# Editing a minibinder against a DUF218 domain-containing protein

A methionine on a strand of the target, a DUF218 domain-containing protein from Bacteroidota, lay at the heart of the modelled binding site. Side chains from the first and third helices of a 78-residue minibinder gathered around it.

Target sequence: MNNIILVLGAPNDAQGNLTTMAQDRLNCAFNLHLANPGFKILCTGGFGAHFNITEKPHYFYAYQFLMERGVPEQALEEGILSTNTITDFQLVKELVWQKKPDLLIVITSDFHMERAQILYSRYLNYPKVMFVPAISSLAKEDITRLIEHESRAKEILRKDIHMP

Starting binder sequence: QKDDEKKQKLKFKFSDKFNKLLPKRDLEEFEKIAKKFLAKIAEDGDLDEDTLKTMKLMFDVMLRHFKYLAKKEKKKEQ

The two are predicted to dock like this:
Amino acid sequence: MNNIILVLGAPNDAQGNLTTMAQDRLNCAFNLHLANPGFKILCTGGFGAHFNITEKPHYFYAYQFLMERGVPEQALEEGILSTNTITDFQLVKELVWQKKPDLLIVITSDFHMERAQILYSRYLNYPKVMFVPAISSLAKEDITRLIEHESRAKEILRKDIHMP
Amino acid sequence: QKDDEKKQKLKFKFSDKFNKLLPKRDLEEFEKIAKKFLAKIAEDGDLDEDTLKTMKLMFDVMLRHFKYLAKKEKKKEQ
């Protein structure tokens, strides 16, 4: 009961258009919700210089995307005003542990999943969890840069060095 | 502690198996690997009833998801 699909926010542009990264995650969530309509969707993402510089939180655009595709408003949780992956999990923790879902599904991009799992264990750590990667449709050069970034970020985490 | 770490590792292993299956969208392969993984978990005998219920829900959710993706891919090809 109270089952949740948590979608980690990705950037939108200055006009509020979702990036390919954001859309891939939301399409994954949409497909899961259609197959499992008893799950509510919870999107993260507020504001940030490299994330969302518009007047509305990122999750507003994410929910707009989902509602346009037929997800009813009552299937959407109140969005989370996070600024990065750490605050995604920190701010969601209280909600998840209070609701005690039978299953929490966590969706992020395939290239980000390993780092997301490390941060999840540190900052949310709800035991009834399943991780589902959104398969990226980005161009190869963009994926390569993101994988390199993730590799450096994971190395810092393995050495217990603080990450921005 | 060790028991909690075991349960978390098992859930990550489960997630990893599904990560490898998602691009293939082969329902028959998914069902085969899922049954094998569940049988191995049941053989362990150390998992409590609550953990087994969670694992069953994970299987059910992913099976429905995989069936949906396979149906959607078939429709797209037509």

All complexes were predicted, and each effect on binding was estimated from the computed interface rather than measured. Each mutant was compared with the parent sequence, meaning the best design at that point.

## p.Arg64Asn

The p.Arg64Asn mutant scored level with the parent sequence and was not retained. Binder Arg64, on the third helix, had rested against target loop residue Asn36 and formed a hydrogen bond with it. Asparagine also bonded to Asn36 while leaning on target Ala35, suggesting that a short, neutral amide could stand in for the long, charged side chain.

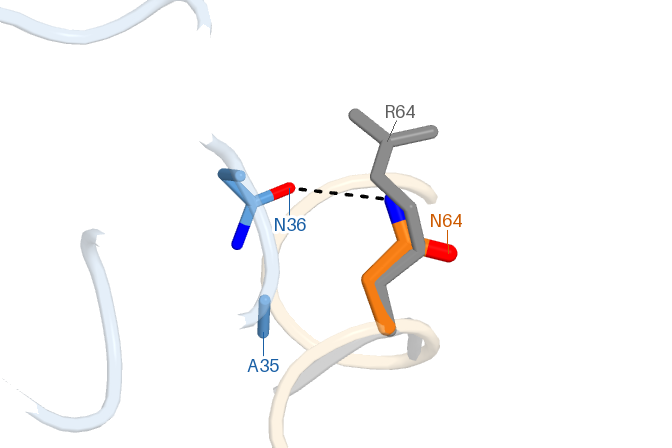
Binder p.Arg64Asn beside target Ala35 and Asn36, with the old side chain gray, the new one orange and target residues blue. Dashes in these pictures mark polar contacts in a single prediction; some don't hold up in repeat predictions, and the text doesn't count them.

## p.Gln8Tyr

Predicted affinity was lower with p.Gln8Tyr, which was discarded. On the binder's first helix, Gln8 had hydrogen-bonded to target Asn125, whereas tyrosine found no stable partner. The binder shifted, losing the bonds from its Lys11 and Ser15 to the target backbone and the contact of its Phe12 with target Gln117. Gains on the third helix, including a salt bridge from binder Lys53 to target Asp102, apparently did not compensate.

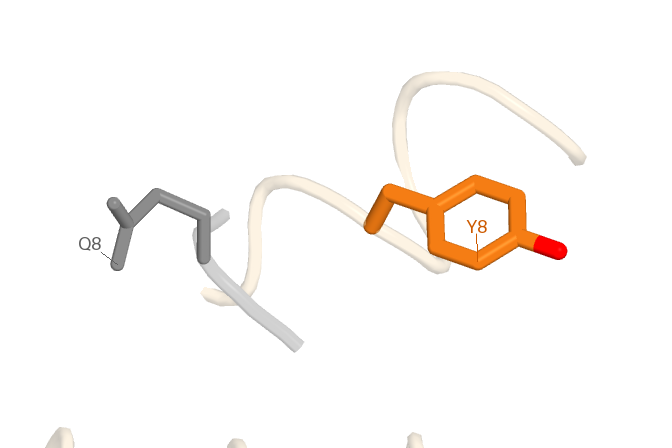
Binder p.Gln8Tyr, with the old binder overlaid on the new pose and no target residue near enough to draw.

## p.Gln8Val

The p.Gln8Val mutant was inferior by the score and was set aside. Valine's nonpolar side chain could not replace the bond to target Asn125. The binder again moved and lost the same first-helix contacts, despite new ones along its third helix. Similar results from a small and a large replacement pointed to the loss of glutamine's amide as a shared cause.

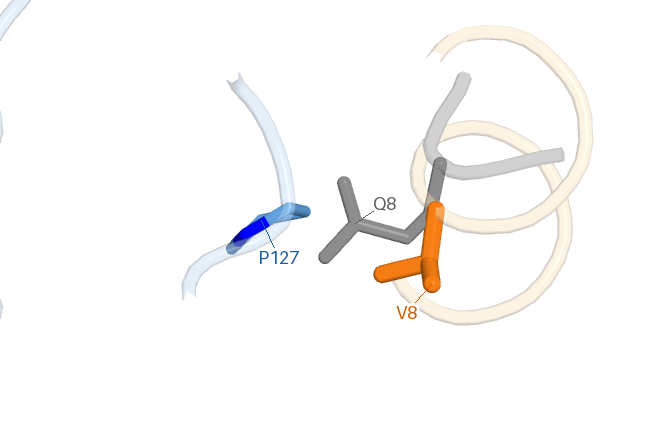
Binder p.Gln8Val near target Pro127, with the old binder overlaid on the new pose.

## p.Leu69Met

The edit p.Leu69Met was predicted to be harmless but offered no gain, so leucine stayed. Both side chains reached from the binder's third helix to target Asn31, consistent with a contact that either hydrophobic residue could supply.

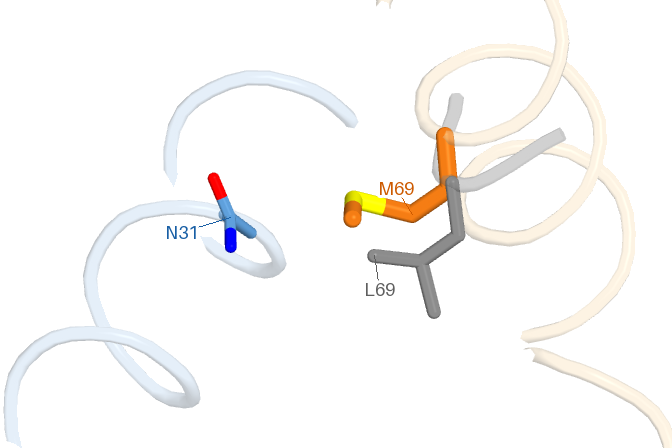
Binder p.Leu69Met beside target Asn31.

## p.Arg64Ser

With p.Arg64Ser, predicted affinity was essentially unchanged, and the parent sequence stood. Serine preserved a hydrogen bond to target Asn36. The binder repositioned, separating its Val61 from target Asn36 and its Phe12 from target Gln117, while its Lys53 gained a salt bridge to target Asp102. These changes may have offset one another.

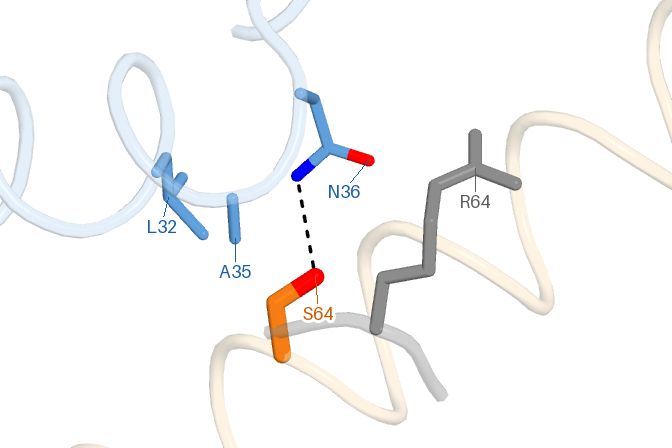
Binder p.Arg64Ser with target Leu32, Ala35 and Asn36.

## p.Lys11Gly

The edit p.Lys11Gly was predicted to impair binding and was not adopted. Binder Lys11, on the first helix, had lain against target Pro127 and bonded to its backbone. Glycine did neither, and the binder slid, losing contacts from its Phe12, Ser15 and Asn19 to target Gln117, Phe131 and Pro133, respectively. In this sequence, lysine appeared to help position the helix.

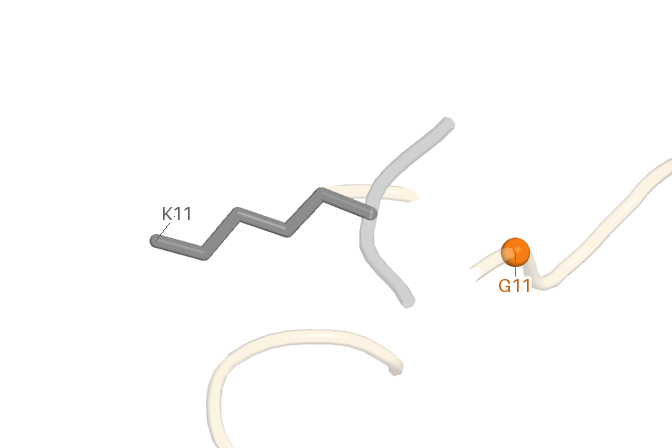
Binder p.Lys11Gly, with the old binder superposed on the new pose and no target residue within drawing range.

## p.Lys7Ala

The p.Lys7Ala mutant scored above the parent sequence and replaced it. Neither lysine nor alanine made a lasting target contact from this first-helix position, so the contacts did not explain the gain. Alanine's preference for helices, or the removal of a charge from a lysine-rich stretch, may have contributed.

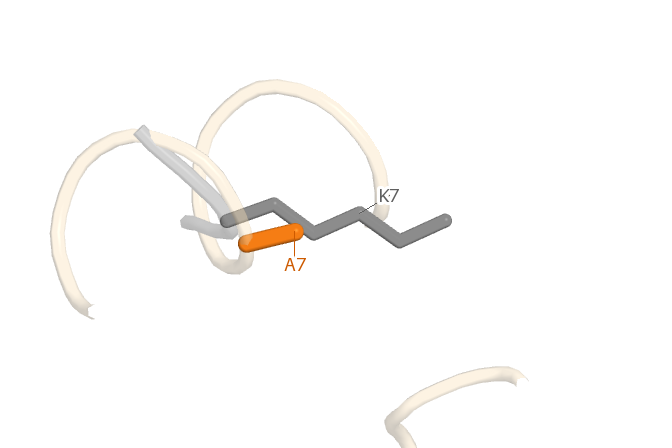
Binder p.Lys7Ala, with no target residue close enough to show.

## p.Tyr68Leu

No clear change in score followed p.Tyr68Leu, and tyrosine was kept. On the binder's third helix, Tyr68 had touched target Asn31 and Leu34. Leucine covered both and added target Ala35, while binder Lys11 ceased to rest on target Pro127. The aromatic ring seemed dispensable against this target helix.

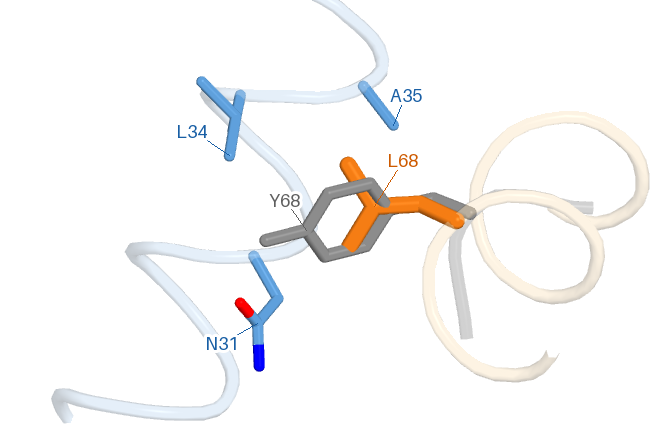
Binder p.Tyr68Leu with target Asn31, Leu34 and Ala35.

## p.Lys11Gly on the Ala7 parent sequence

This time p.Lys11Gly was predicted to improve binding, making p.Lys7Ala + p.Lys11Gly the parent sequence. Glycine gave up lysine's contacts with target Pro127 and only grazed target Val129, and binder Asn19 lost a bond to the backbone of target Phe131. However, binder Asp4 now met target Pro127, and binder Gln8 gained a hydrogen bond to the backbone of target Tyr126 and a backbone-to-backbone bond with Pro127.

Removing the side chain may have let the helix settle closer to this loop. Because the same edit had scored below the starting design, its benefit evidently depended on binder Ala7.

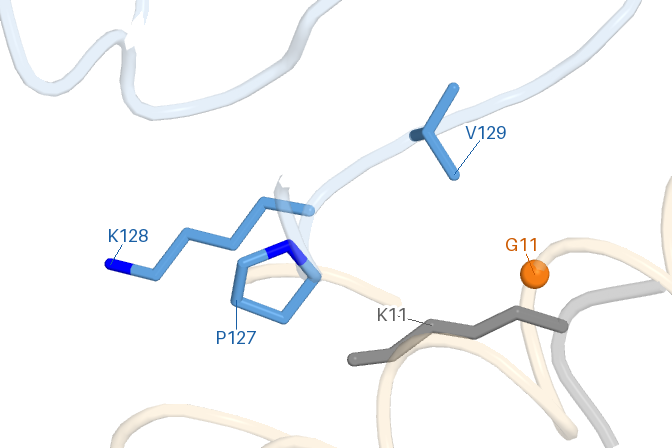
Binder p.Lys11Gly with target Pro127, Lys128 and Val129.

## p.Gln8Tyr on the Ala7, Gly11 parent sequence

The p.Gln8Tyr mutant scored far below the parent sequence and was rejected. By now, binder Gln8 formed hydrogen bonds with target Ser121 and Asn125 and with the backbone of target Tyr126 and Pro127. Tyrosine exchanged this network for packing against target Tyr120, Val129 and Phe131. Nonpolar contact appeared a poor substitute, and the penalty may have grown because glutamine had more bonds to lose.

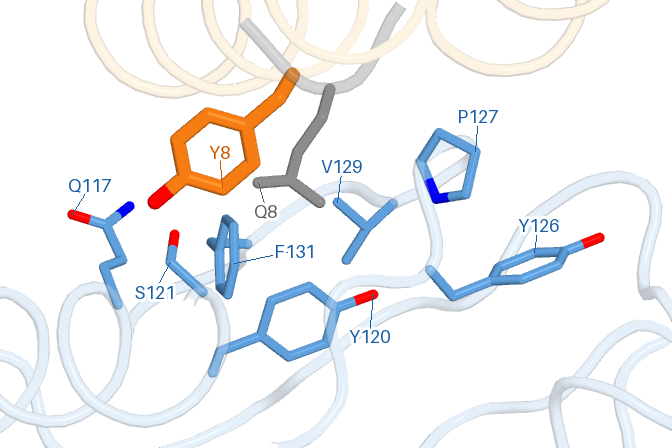
Binder p.Gln8Tyr among target residues including Tyr120, Ser121, Tyr126, Pro127, Val129 and Phe131.

## p.His65Tyr

Predicted affinity was higher with p.His65Tyr, and the edit was carried forward. Like histidine, tyrosine lay against target Asn31 and Leu32 from the binder's third helix, while nearby binder Tyr68 gained contact with target Ala35. The larger, less polar ring may have covered this helical surface better, although its unchanged partners left the cause uncertain.

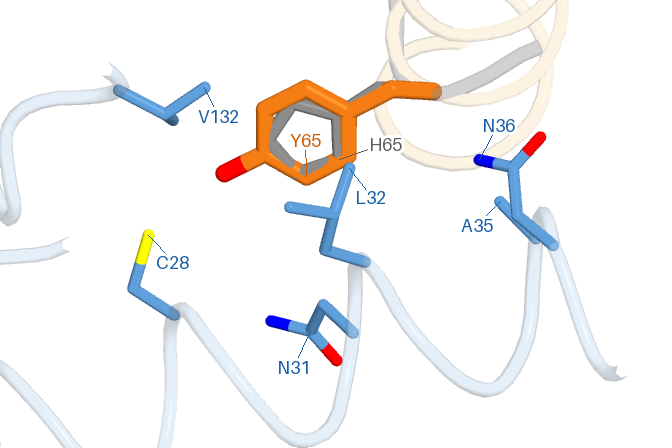
Binder p.His65Tyr with target Cys28, Asn31, Leu32, Ala35, Asn36 and Val132.

## p.Ser15Met

The edit p.Ser15Met was predicted to be very harmful and was dropped. Binder Ser15, on the first helix, had sat against target Phe131 and hydrogen-bonded to its backbone. Methionine spread across target Met130, Phe131 and Val132 but lacked that bond. Binder Gln8 also lost its hold on target Tyr126 and Pro127, suggesting that the added bulk disturbed the fit two helical turns away.

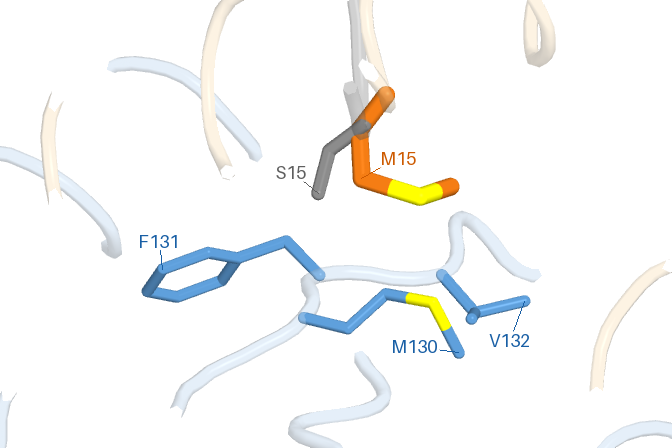
Binder p.Ser15Met with target Met130, Phe131 and Val132.

## p.Arg64Asn on the Tyr65 parent sequence

On retesting, p.Arg64Asn was again neutral by the score, and arginine remained. Asparagine kept the contact with target Ala35 and the bond to target Asn36, though it no longer packed against the latter. Binder Gln8 lost its bond to target Ser121 without evident cost.

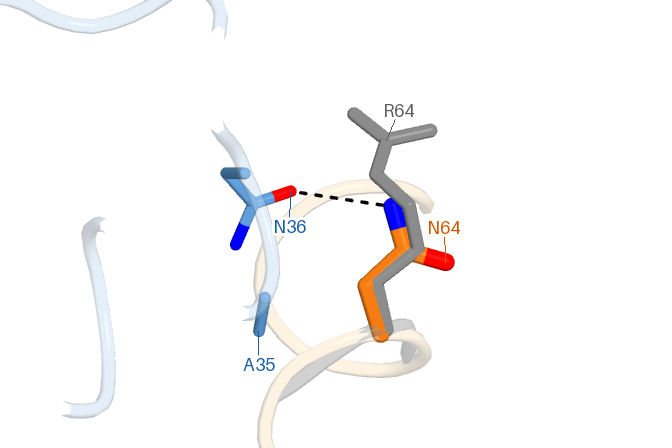
Binder p.Arg64Asn next to target Ala35 and Asn36.

## p.Tyr65Leu

The p.Tyr65Leu mutant roughly tied with the parent sequence, which was kept. Leucine maintained contact with target Asn31 and Leu32. Elsewhere, binder Pro23 reached target Ile135, and the bond from binder Gln8 to target Ser121 disappeared. The tie suggested that tyrosine's advantage over histidine came from hydrophobic surface rather than its hydroxyl or aromaticity.

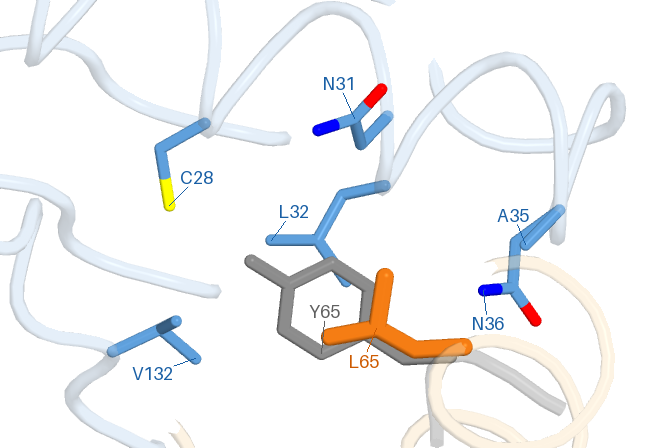
Binder p.Tyr65Leu with target Cys28, Asn31, Leu32, Ala35, Asn36 and Val132.

## p.Tyr68Leu on the Tyr65 parent sequence

Predicted affinity hardly moved with p.Tyr68Leu, and the edit was not kept. Binder Tyr68 now also hydrogen-bonded to target Asn31. Leucine forfeited that bond but still covered target Asn31, Leu34 and Ala35, while binder Gln8 again released target Ser121. Neither bond appeared essential.

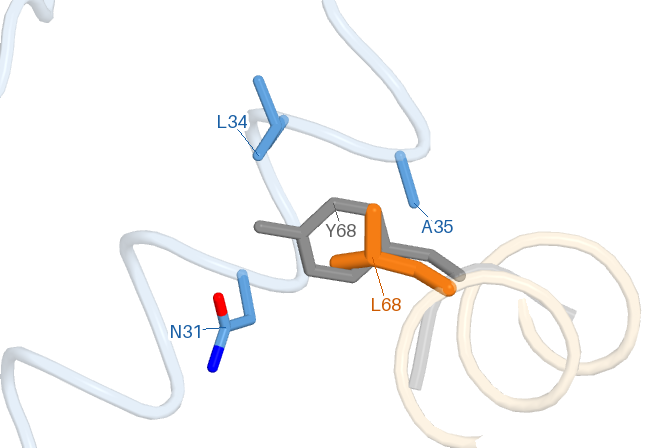
Binder p.Tyr68Leu beside target Asn31, Leu34 and Ala35.

## p.Lys7Ala + p.Lys11Gly + p.His65Tyr

The best design carried p.Lys7Ala + p.Lys11Gly + p.His65Tyr. It was far superior to the starting design by the score, and its interface was predicted with confidence.

Final binder sequence: QKDDEKAQKLGFKFSDKFNKLLPKRDLEEFEKIAKKFLAKIAEDGDLDEDTLKTMKLMFDVMLRYFKYLAKKEKKKEQ

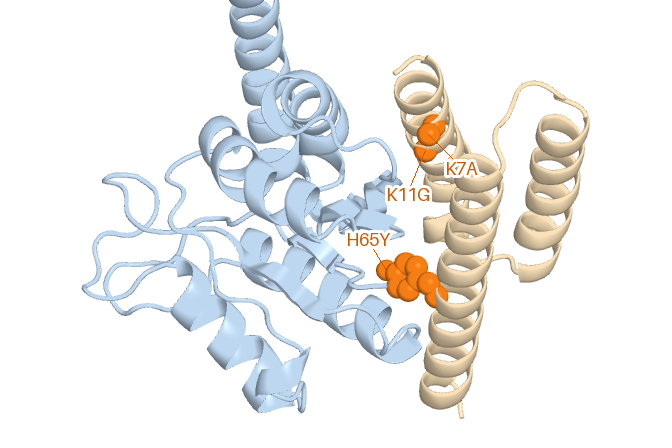
The final complex, with the target pale blue, the binder pale orange and the edited positions 7, 11 and 65 as orange spheres.

On the binder's first helix, the predictions favored precise polar contacts: glutamine at position 8 for the target's Asn125 to Pro127 loop, and a small hydrogen-bonding serine at 15 for the backbone of target Phe131. They also favored alanine at 7, and glycine at 11 only once that alanine was present. Binder Phe14, Met58, Val61 and Met62 surrounded target Met130, binder Phe12 lay against target Tyr120 and Phe131, and binder Asp50 paired with target Lys128, but these positions went untested.

On the third helix, the predictions favored a hydrophobic tyrosine or leucine at 65. They accepted either residue at 68, leucine or methionine at 69, and each tested hydrogen-bonding partner for target Asn36 at 64. They argued most strongly against trading the hydrogen bonds of binder Gln8 or Ser15 for hydrophobic bulk, even when the replacement found new target surface to touch.